Side-chain replacements in a minibinder against bacterial V-type ATP synthase subunit F

The starting design was a 65-residue minibinder with three helices, all modelled in contact with its target, subunit F of a bacterial V-type ATP synthase. All structures and outcomes described here were computed by a model, and none was tested experimentally.

Target sequence: MDTCRMAIIGDEETLLPFLALGVEVHPASDEKEAERIFARLTKSKELTVIFITERFYPTLKEEIDRIAYEPLPSVVLIPDVSGSRGFGLANIRATVKKAAGRDIIGEAKEE

Starting binder sequence: SPPLTEDQAKAKARVDKAVRIVRGYEGSSSPRIQRMVKAAFIAPRFARGEIDFAEVKRLAMEVAQ

Here is the predicted structure of the unmutated complex.
Amino acid sequence: MDTCRMAIIGDEETLLPFLALGVEVHPASDEKEAERIFARLTKSKELTVIFITERFYPTLKEEIDRIAYEPLPSVVLIPDVSGSRGFGLANIRATVKKAAGRDIIGEAKEE
Amino acid sequence: SPPLTEDQAKAKARVDKAVRIVRGYEGSSSPRIQRMVKAAFIAPRFARGEIDFAEVKRLAMEVAQ
């Protein structure tokens, strides 16, 4: 009996690879639709991880921050196909490097 | 050297939480769950900016195999 469920909310172009990976895909064409989808997915309490493209973060920020204190689901921001908007981790390695003068995530030596 | 911003610290914590949760499923005998575990490690790498979207597509094709 499998209980690991993952979903993604984003633009249709961003979602296609995740469908192949078995992630539940929820395309949203605008911020209102993304908000409705997110509310539905979090109400069910059945999801383990929800991925959200950065486009929708400004609209969903307060709800995402509130959920961060709950055990599940884990909400993760990902870049759109056009690249990072700076709300997620996409540039954190560069930011940390600039702040510390080296890569404190340590990935430079794992290769 | 400025520290992580508040938003960046939250994003890191969310990715770390997701990875920890998914690792709890690594012992599953279900082929579906094993495929989803592989997928779950691809998404955090993309979220961290470690791979680009072209690489996500390539890896997704490999896992869906």

The binder's first helix lay against target Val49, Leu72, Val75 and Leu89, and its Lys10 and Arg14 formed salt bridges with target Asp65. The second helix crossed target Met6, Leu21, Phe51 and Ile78, and the third rested on target Thr14, Pro17, Phe18 and Leu21. Each step made one or more replacements in the template, the best design up to that point, and was compared with it. All replacements refer to binder residues.

The first step combined Ala47→Gly in the second helix with Gly49→Tyr in the following loop, and predicted affinity fell. Ala47 had made a backbone hydrogen bond with target Ala90, which Gly49 only grazed. The variant could not be placed reliably on the target, so its contacts were unknown. Glycine can loosen a helix, and tyrosine may not suit a turn built around glycine. The starting design remained the template.

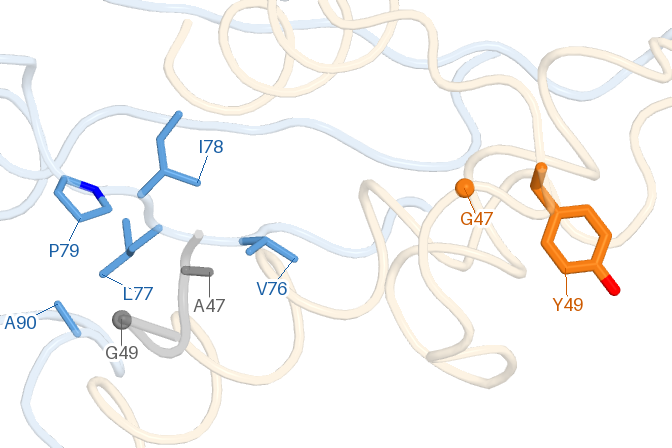
Ala47→Gly and Gly49→Tyr overlaid on the earlier pose near target Ile78, Pro79 and Ala90, with old side chains gray, new ones orange and target residues blue. Here and below, any dashes link polar atoms that lie close in one sampled model; some don't hold up in repeat predictions, and the text doesn't count them.

Pairing Ala43→Pro with Ala47→Gly gave a predicted loss. Ala43 had rested on target Phe51, but again no dependable pose emerged. Both proline and glycine tend to destabilize a helix, so either could have disturbed this part of the second helix. Neither was kept.

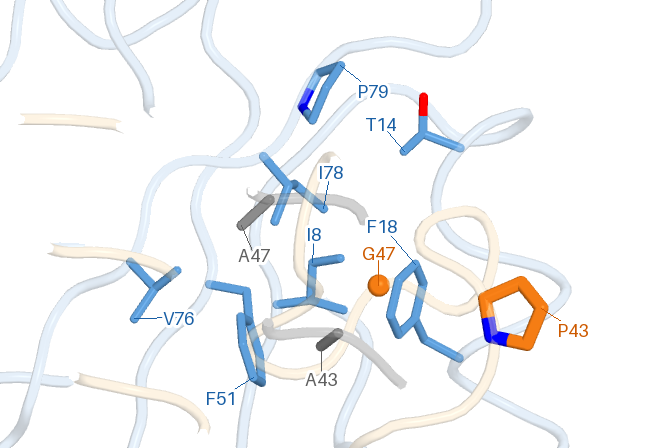
Ala43→Pro and Ala47→Gly overlaid on the earlier pose near target Phe18, Phe51 and Ile78.

With Asp7→Glu and Ala43→Leu, predicted affinity rose. In the first helix, Asp7 had hardly reached the target, whereas the longer glutamate formed a hydrogen bond with target Tyr57 and a salt bridge with target Lys61. Leu43 kept the contact with target Phe51 and extended to Phe18, putting more nonpolar surface between those rings. Either replacement could have contributed, and both entered the template.

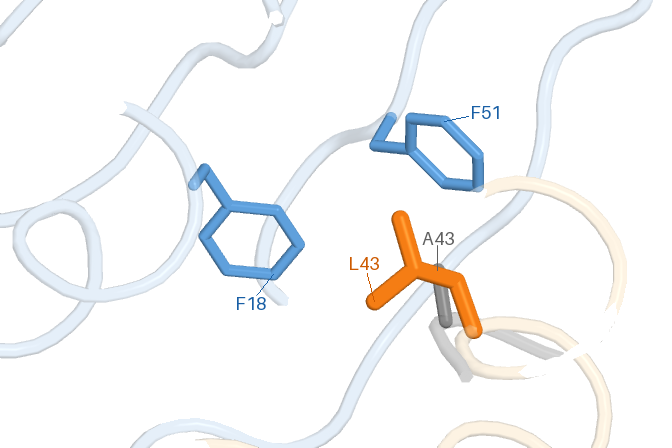
Ala43→Leu beside target Phe18 and Phe51.

Next came Lys17→Met and Ile33→Met, for a predicted loss. In the first helix, Met17 still touched target Ser74 but could not make the lysine's hydrogen bond to the backbone of target Glu70. In the second, Met33 lay against target Thr3 and Cys4, where isoleucine had only brushed Asp2. The new packing may not have made up for the lost polar contact and for others that slipped along the first helix. The template stayed as it was.

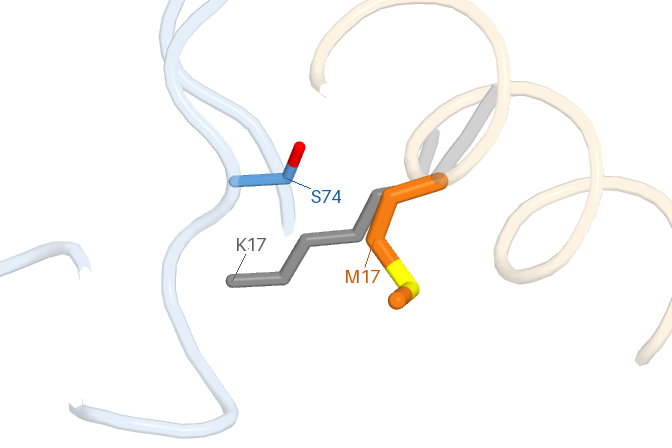
Lys17→Met beside target Ser74, with the old binder overlaid on the new pose.

Predicted affinity fell after Glu7→Ala and Lys57→Arg. Alanine gave up the bonds to target Tyr57 and Lys61, while Arg57, in the third helix, lay on target Pro17 just as lysine had. Removing the glutamate was thus the likelier cause, though it was not tested alone. The pair was discarded.

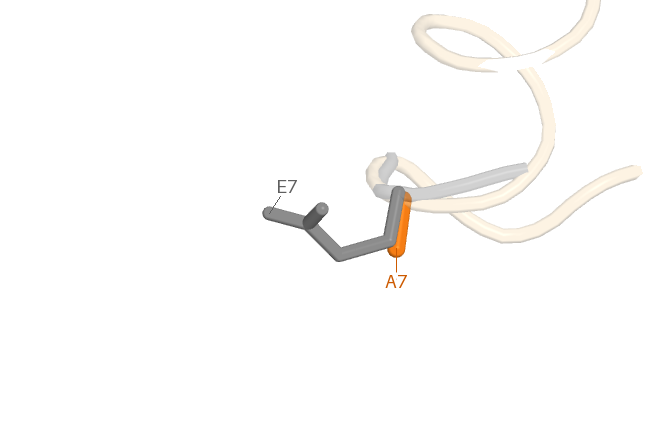
Glu7→Ala, with the old binder overlaid on the new pose and no target residue near enough to draw.

The following step made Glu6→Pro, Phe46→Trp and Phe53→Tyr, and produced a large predicted gain. Position 6, at the start of the first helix, had no lasting target contact before or after. In the second helix, Trp46 kept the packing against target Ile78 and Pro79, and its larger ring also reached Thr14. In the third, Tyr53 still lay on target Thr14, Pro17 and Val81 and added hydrogen bonds to the backbone of Glu13 and Thr14. This step alone could not apportion the gain. All three replacements were carried forward.

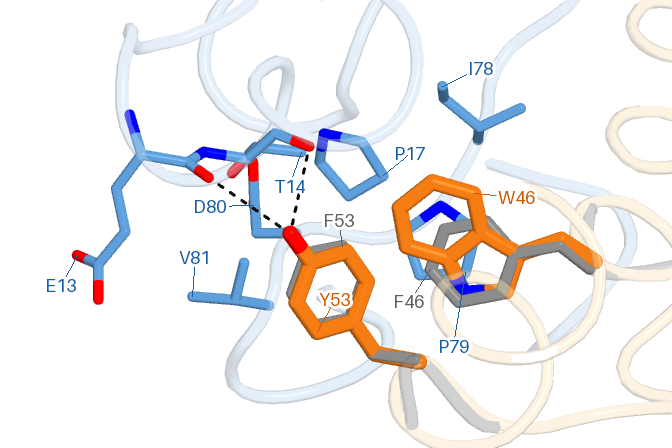
Phe46→Trp and Phe53→Tyr near target Glu13, Thr14, Pro17, Ile78, Pro79 and Val81, with the old binder overlaid on the new pose.

Arg35→Lys and Ala39→Arg, both in the second helix, left predicted affinity about the same. Lys35 lost the arginine's faint contact with target Ala20 and Leu21. Arg39 kept the packing on target Leu21 and added a hydrogen bond to the backbone of Ala20. An exposed hydrogen bond competes with water, which may be why it brought no net benefit. The template was retained.

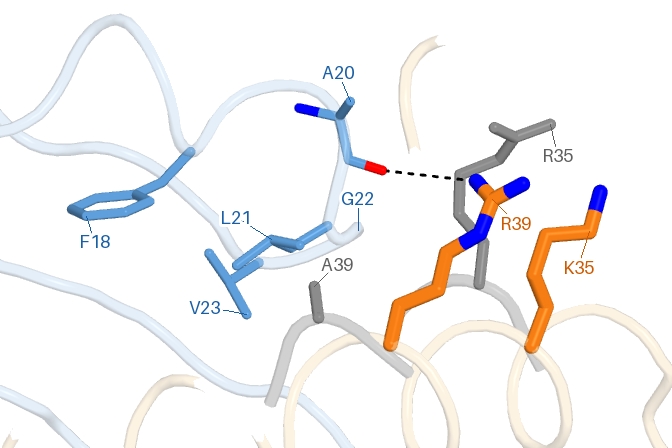
Arg35→Lys and Ala39→Arg near target Ala20 and Leu21.

On its own, Trp46→Leu caused a predicted loss. Leucine still touched target Ile78 and Pro79 but fell short of Thr14. Although binder Tyr53 picked up contacts nearby, the result suggested that the broad indole ring filled this site better than a smaller aliphatic group. Trp46 stayed.

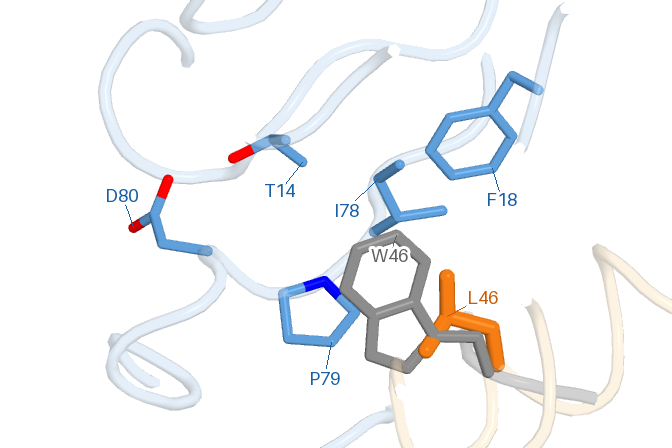
Trp46→Leu among target Thr14, Ile78 and Pro79.

When Ala60→Asp was made in the third helix, predicted affinity fell sharply. Alanine had sat against target Pro17, and the variant had no trustworthy pose. A carboxylate pressed against the nonpolar patch of target Pro17, Phe18 and Leu21 would shed water without finding a partner, a plausible reason for the loss. It was not kept.

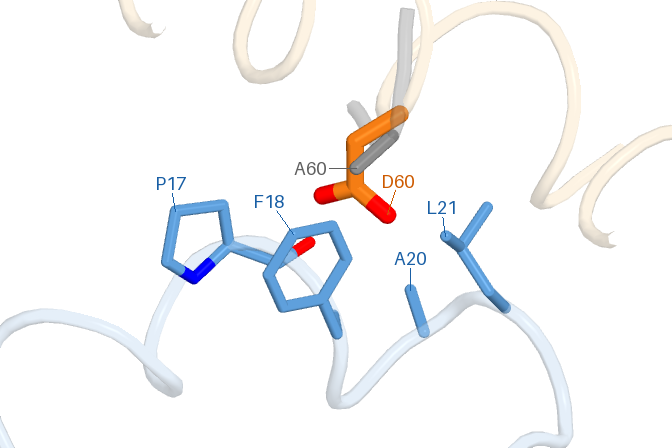
Ala60→Asp near target Pro17, Phe18, Ala20 and Leu21.

A large predicted loss followed Gln8→Tyr and Tyr53→Lys. In the first helix, Tyr8 widened the glutamine's contact with target Ile92 to include Leu89 and Ile105. Lys53, however, touched only target Val81, losing the packing on Thr14 and Pro17 along with the backbone hydrogen bonds. Exchanging a well-seated ring for a flexible, charged chain probably did the damage, though the two replacements were not separated. Both were dropped.

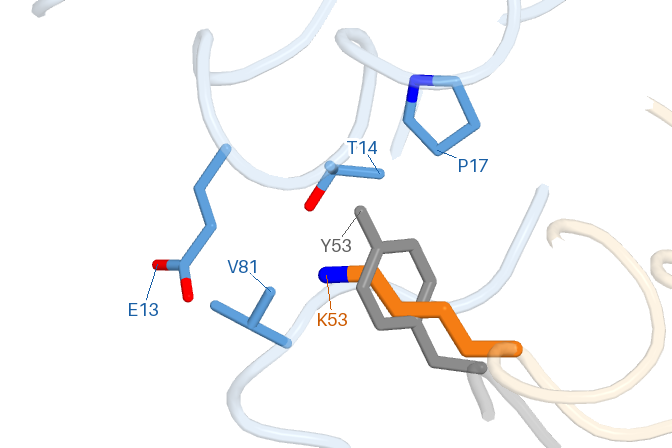
Tyr53→Lys near target Glu13, Thr14, Pro17 and Val81.

Arg32→Val, early in the second helix, lowered predicted affinity. Arginine had hydrogen-bonded to the backbone of target Cys4, while the short, nonpolar valine made no lasting contact. The lost bond and valine's weaker preference for helices could both have mattered. The template kept its arginine.

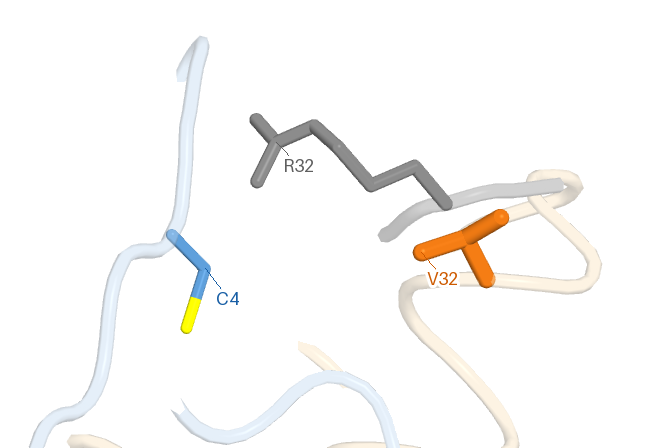
Arg32→Val near target Cys4.

Together, Met36→Ser, Trp46→Ile and Val63→Tyr made predicted affinity fall steeply. In the second helix, Met36 had spread over target Cys4, Arg5, Met6 and Gly22, and serine traded that packing for hydrogen bonds to the backbone of Cys4 and Met6. Ile46 held on to target Ile78 and Pro79 and touched Phe18, but lost Thr14. In the third helix, Tyr63 lay on target Leu21 as valine had. The whole binder also shifted, making the cause hard to assign, and none of the three was adopted.

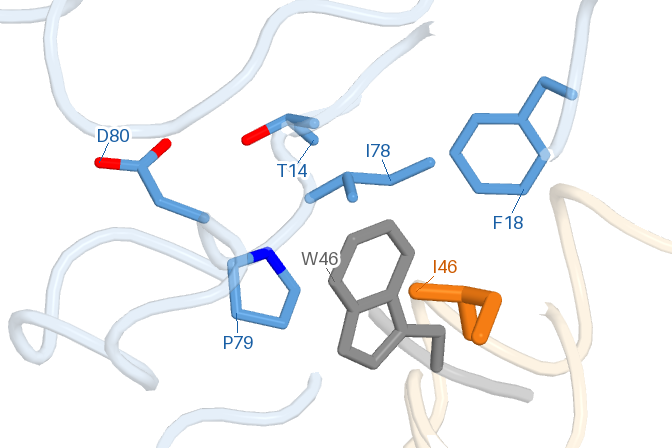
Trp46→Ile among target Thr14, Phe18, Ile78 and Pro79.

The single replacement Met36→Ala gave a predicted loss. The methionine's broad packing disappeared, leaving a backbone hydrogen bond with target Leu21. Binder Ile33 and Ala40 picked up contacts with target Cys4 and Met6, but these apparently could not stand in for a long nonpolar side chain. Met36 was retained.

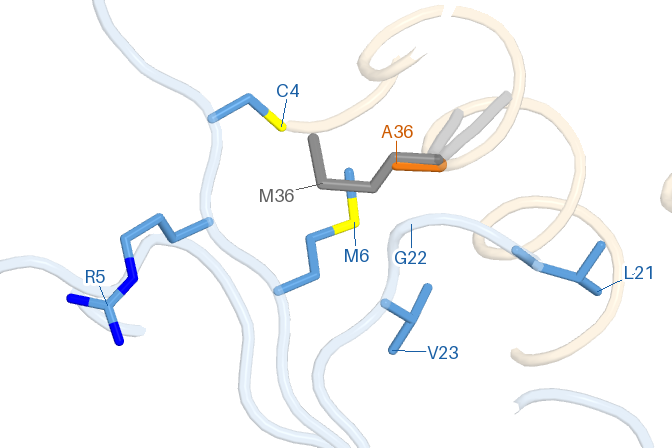
Met36→Ala near target Cys4, Arg5, Met6, Leu21 and Gly22.

At the end of the third helix, Ala64→Ile brought a large predicted loss. Alanine had only skimmed target Leu21. Isoleucine lay against target Ala20, and far away binder Val15 lost touch with target Leu89. The branched side chain may have altered how the helix sat, but the contacts did not explain so large an effect. The template was unchanged.

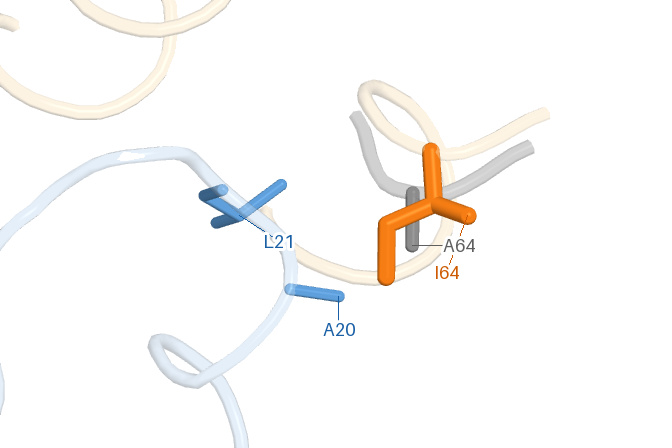
Ala64→Ile beside target Ala20 and Leu21.

Predicted affinity dropped with Ala39→Pro and Ala40→Ser. Pro39 touched target Val23 as well as Leu21, and Ser40 settled against target Met6, which alanine had met only lightly. These added contacts did not account for the loss. Proline may have strained the middle of the second helix, or the serine hydroxyl may have suited its nonpolar surroundings poorly. Both alanines stayed.

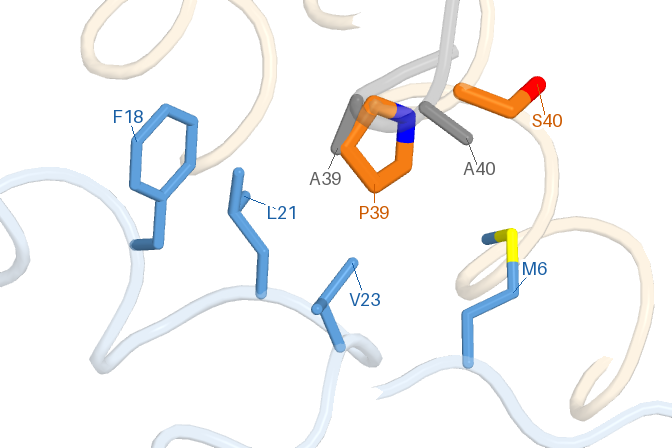
Ala39→Pro and Ala40→Ser near target Met6, Leu21 and Val23.

Pro44→Phe, also in the second helix, raised predicted affinity greatly. Both side chains lay against target Phe51, so the partner did not change. An aromatic ring offers more surface to that partner, however, and removing proline restores a backbone amide that can hydrogen-bond within the helix. Either effect could have helped. Elsewhere, binder Ala40 gained packing on target Met6, and binder Tyr25 a hydrogen bond to the backbone of target Thr3. This variant became the template.

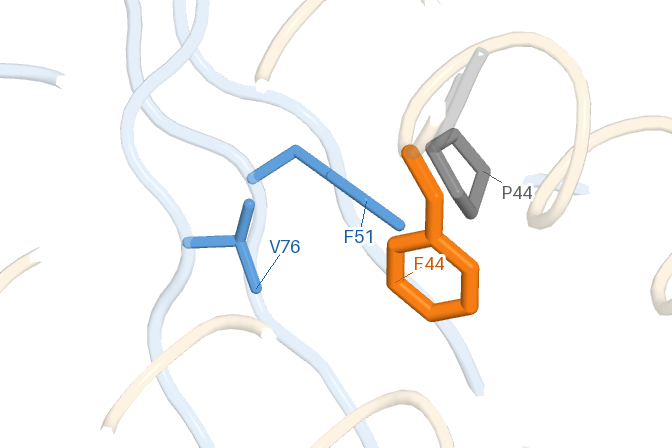
Pro44→Phe beside target Phe51 and Val76.

Reverting position 53 with Tyr53→Phe made little difference to predicted affinity. The hydrogen bonds to the backbone of target Glu13 and Thr14 vanished, but the ring packed against Glu13, Thr14, Pro17 and Val81. In this template, the ring seemed to matter more than the hydroxyl, which also fitted the earlier loss with lysine. Tyr53 stayed.

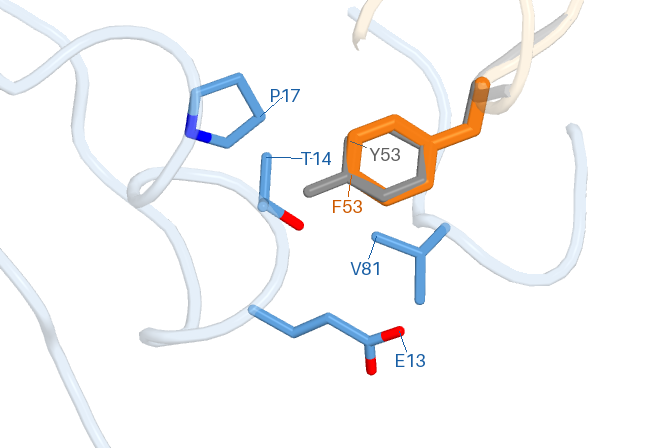
Tyr53→Phe among target Glu13, Thr14, Pro17 and Val81.

With Ala47→Ser, predicted affinity held roughly steady. The hydrogen bond with target Ala90 survived, as might be expected for a bond between backbones. Serine was therefore tolerated where glycine had featured in two predicted losses, although glycine was never tested alone. The template kept alanine.

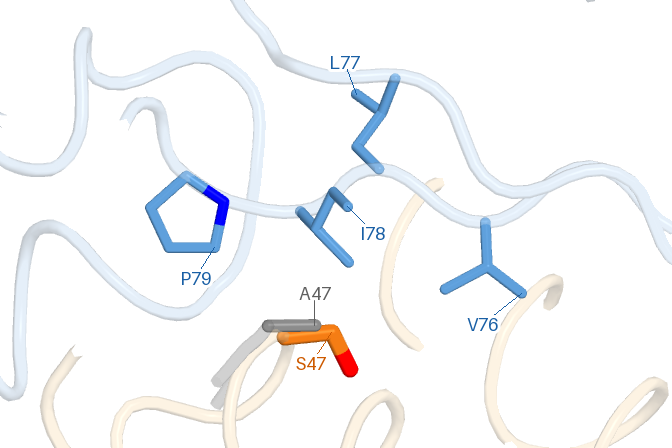
Ala47→Ser near target Val76, Leu77, Ile78 and Pro79.

Lys17→Arg yielded neither a clear predicted gain nor a loss. Arginine preserved the hydrogen bonds to the backbone of target Glu70 and Pro71 and the packing on Pro71, while losing contact with Ser74. Either long, positively charged donor appeared to suit this loop's carbonyl groups. Lysine was retained.

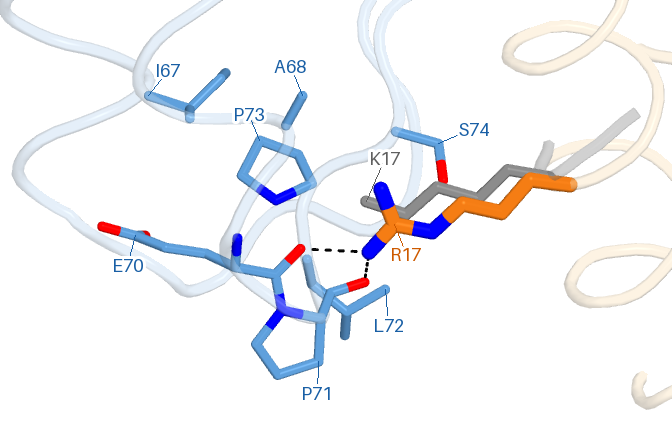
Lys17→Arg beside target Glu70, Pro71 and Ser74.

The best design was the template established by Pro44→Phe, which also carried Glu6→Pro, Asp7→Glu, Ala43→Leu, Phe46→Trp and Phe53→Tyr. Its predicted affinity was far above that of the starting design, and its interface was modelled with confidence.

Final binder sequence: SPPLTPEQAKAKARVDKAVRIVRGYEGSSSPRIQRMVKAAFILFRWARGEIDYAEVKRLAMEVAQ

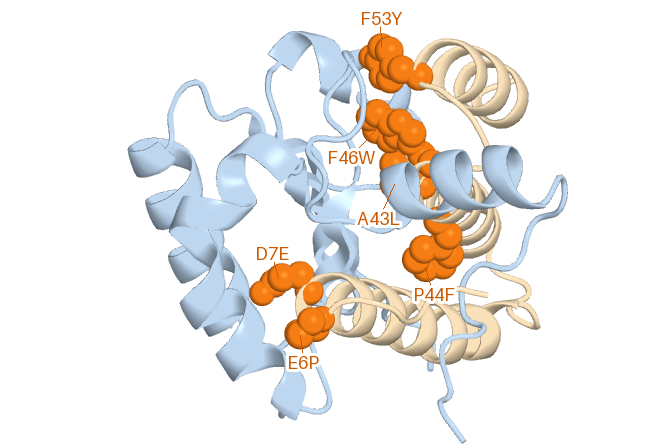
The final complex, with the target pale blue, the binder pale orange and the side chains that differ from the start shown as orange spheres.

For this target, the predictions favored a second helix bearing substantial nonpolar side chains: methionine at binder position 36 over target Cys4 and Met6, phenylalanine at 44 against Phe51, and tryptophan at 46 spanning Thr14, Ile78 and Pro79. Leucine at 43, which ended up among target Ile8, Phe18, Phe51 and Ile78, fitted this pattern but was never tested alone. In the third helix, binder position 53 did best with an aromatic ring, either tyrosine or phenylalanine, against target Thr14 and Val81.

Around that core, the predictions favored polar side chains long enough to reach a partner: binder Glu7 toward target Tyr57 and Lys61, lysine or arginine at 17 toward the backbone of target Glu70 and Pro71, and binder Arg32 near target Cys4. The evidence for positions 7 and 17 came partly or wholly from paired replacements. The salt bridges from binder Lys10 and Arg14 to target Asp65 were present at both start and finish but were never probed.

The predictions argued against shrinking binder positions 36 or 46, placing an acidic group at 60, or putting isoleucine at 64, the last two sites faring much better with alanine. Less directly, they also argued against lysine at 53 and against proline or glycine within the second helix. Extra contacts alone did not ensure a predicted gain.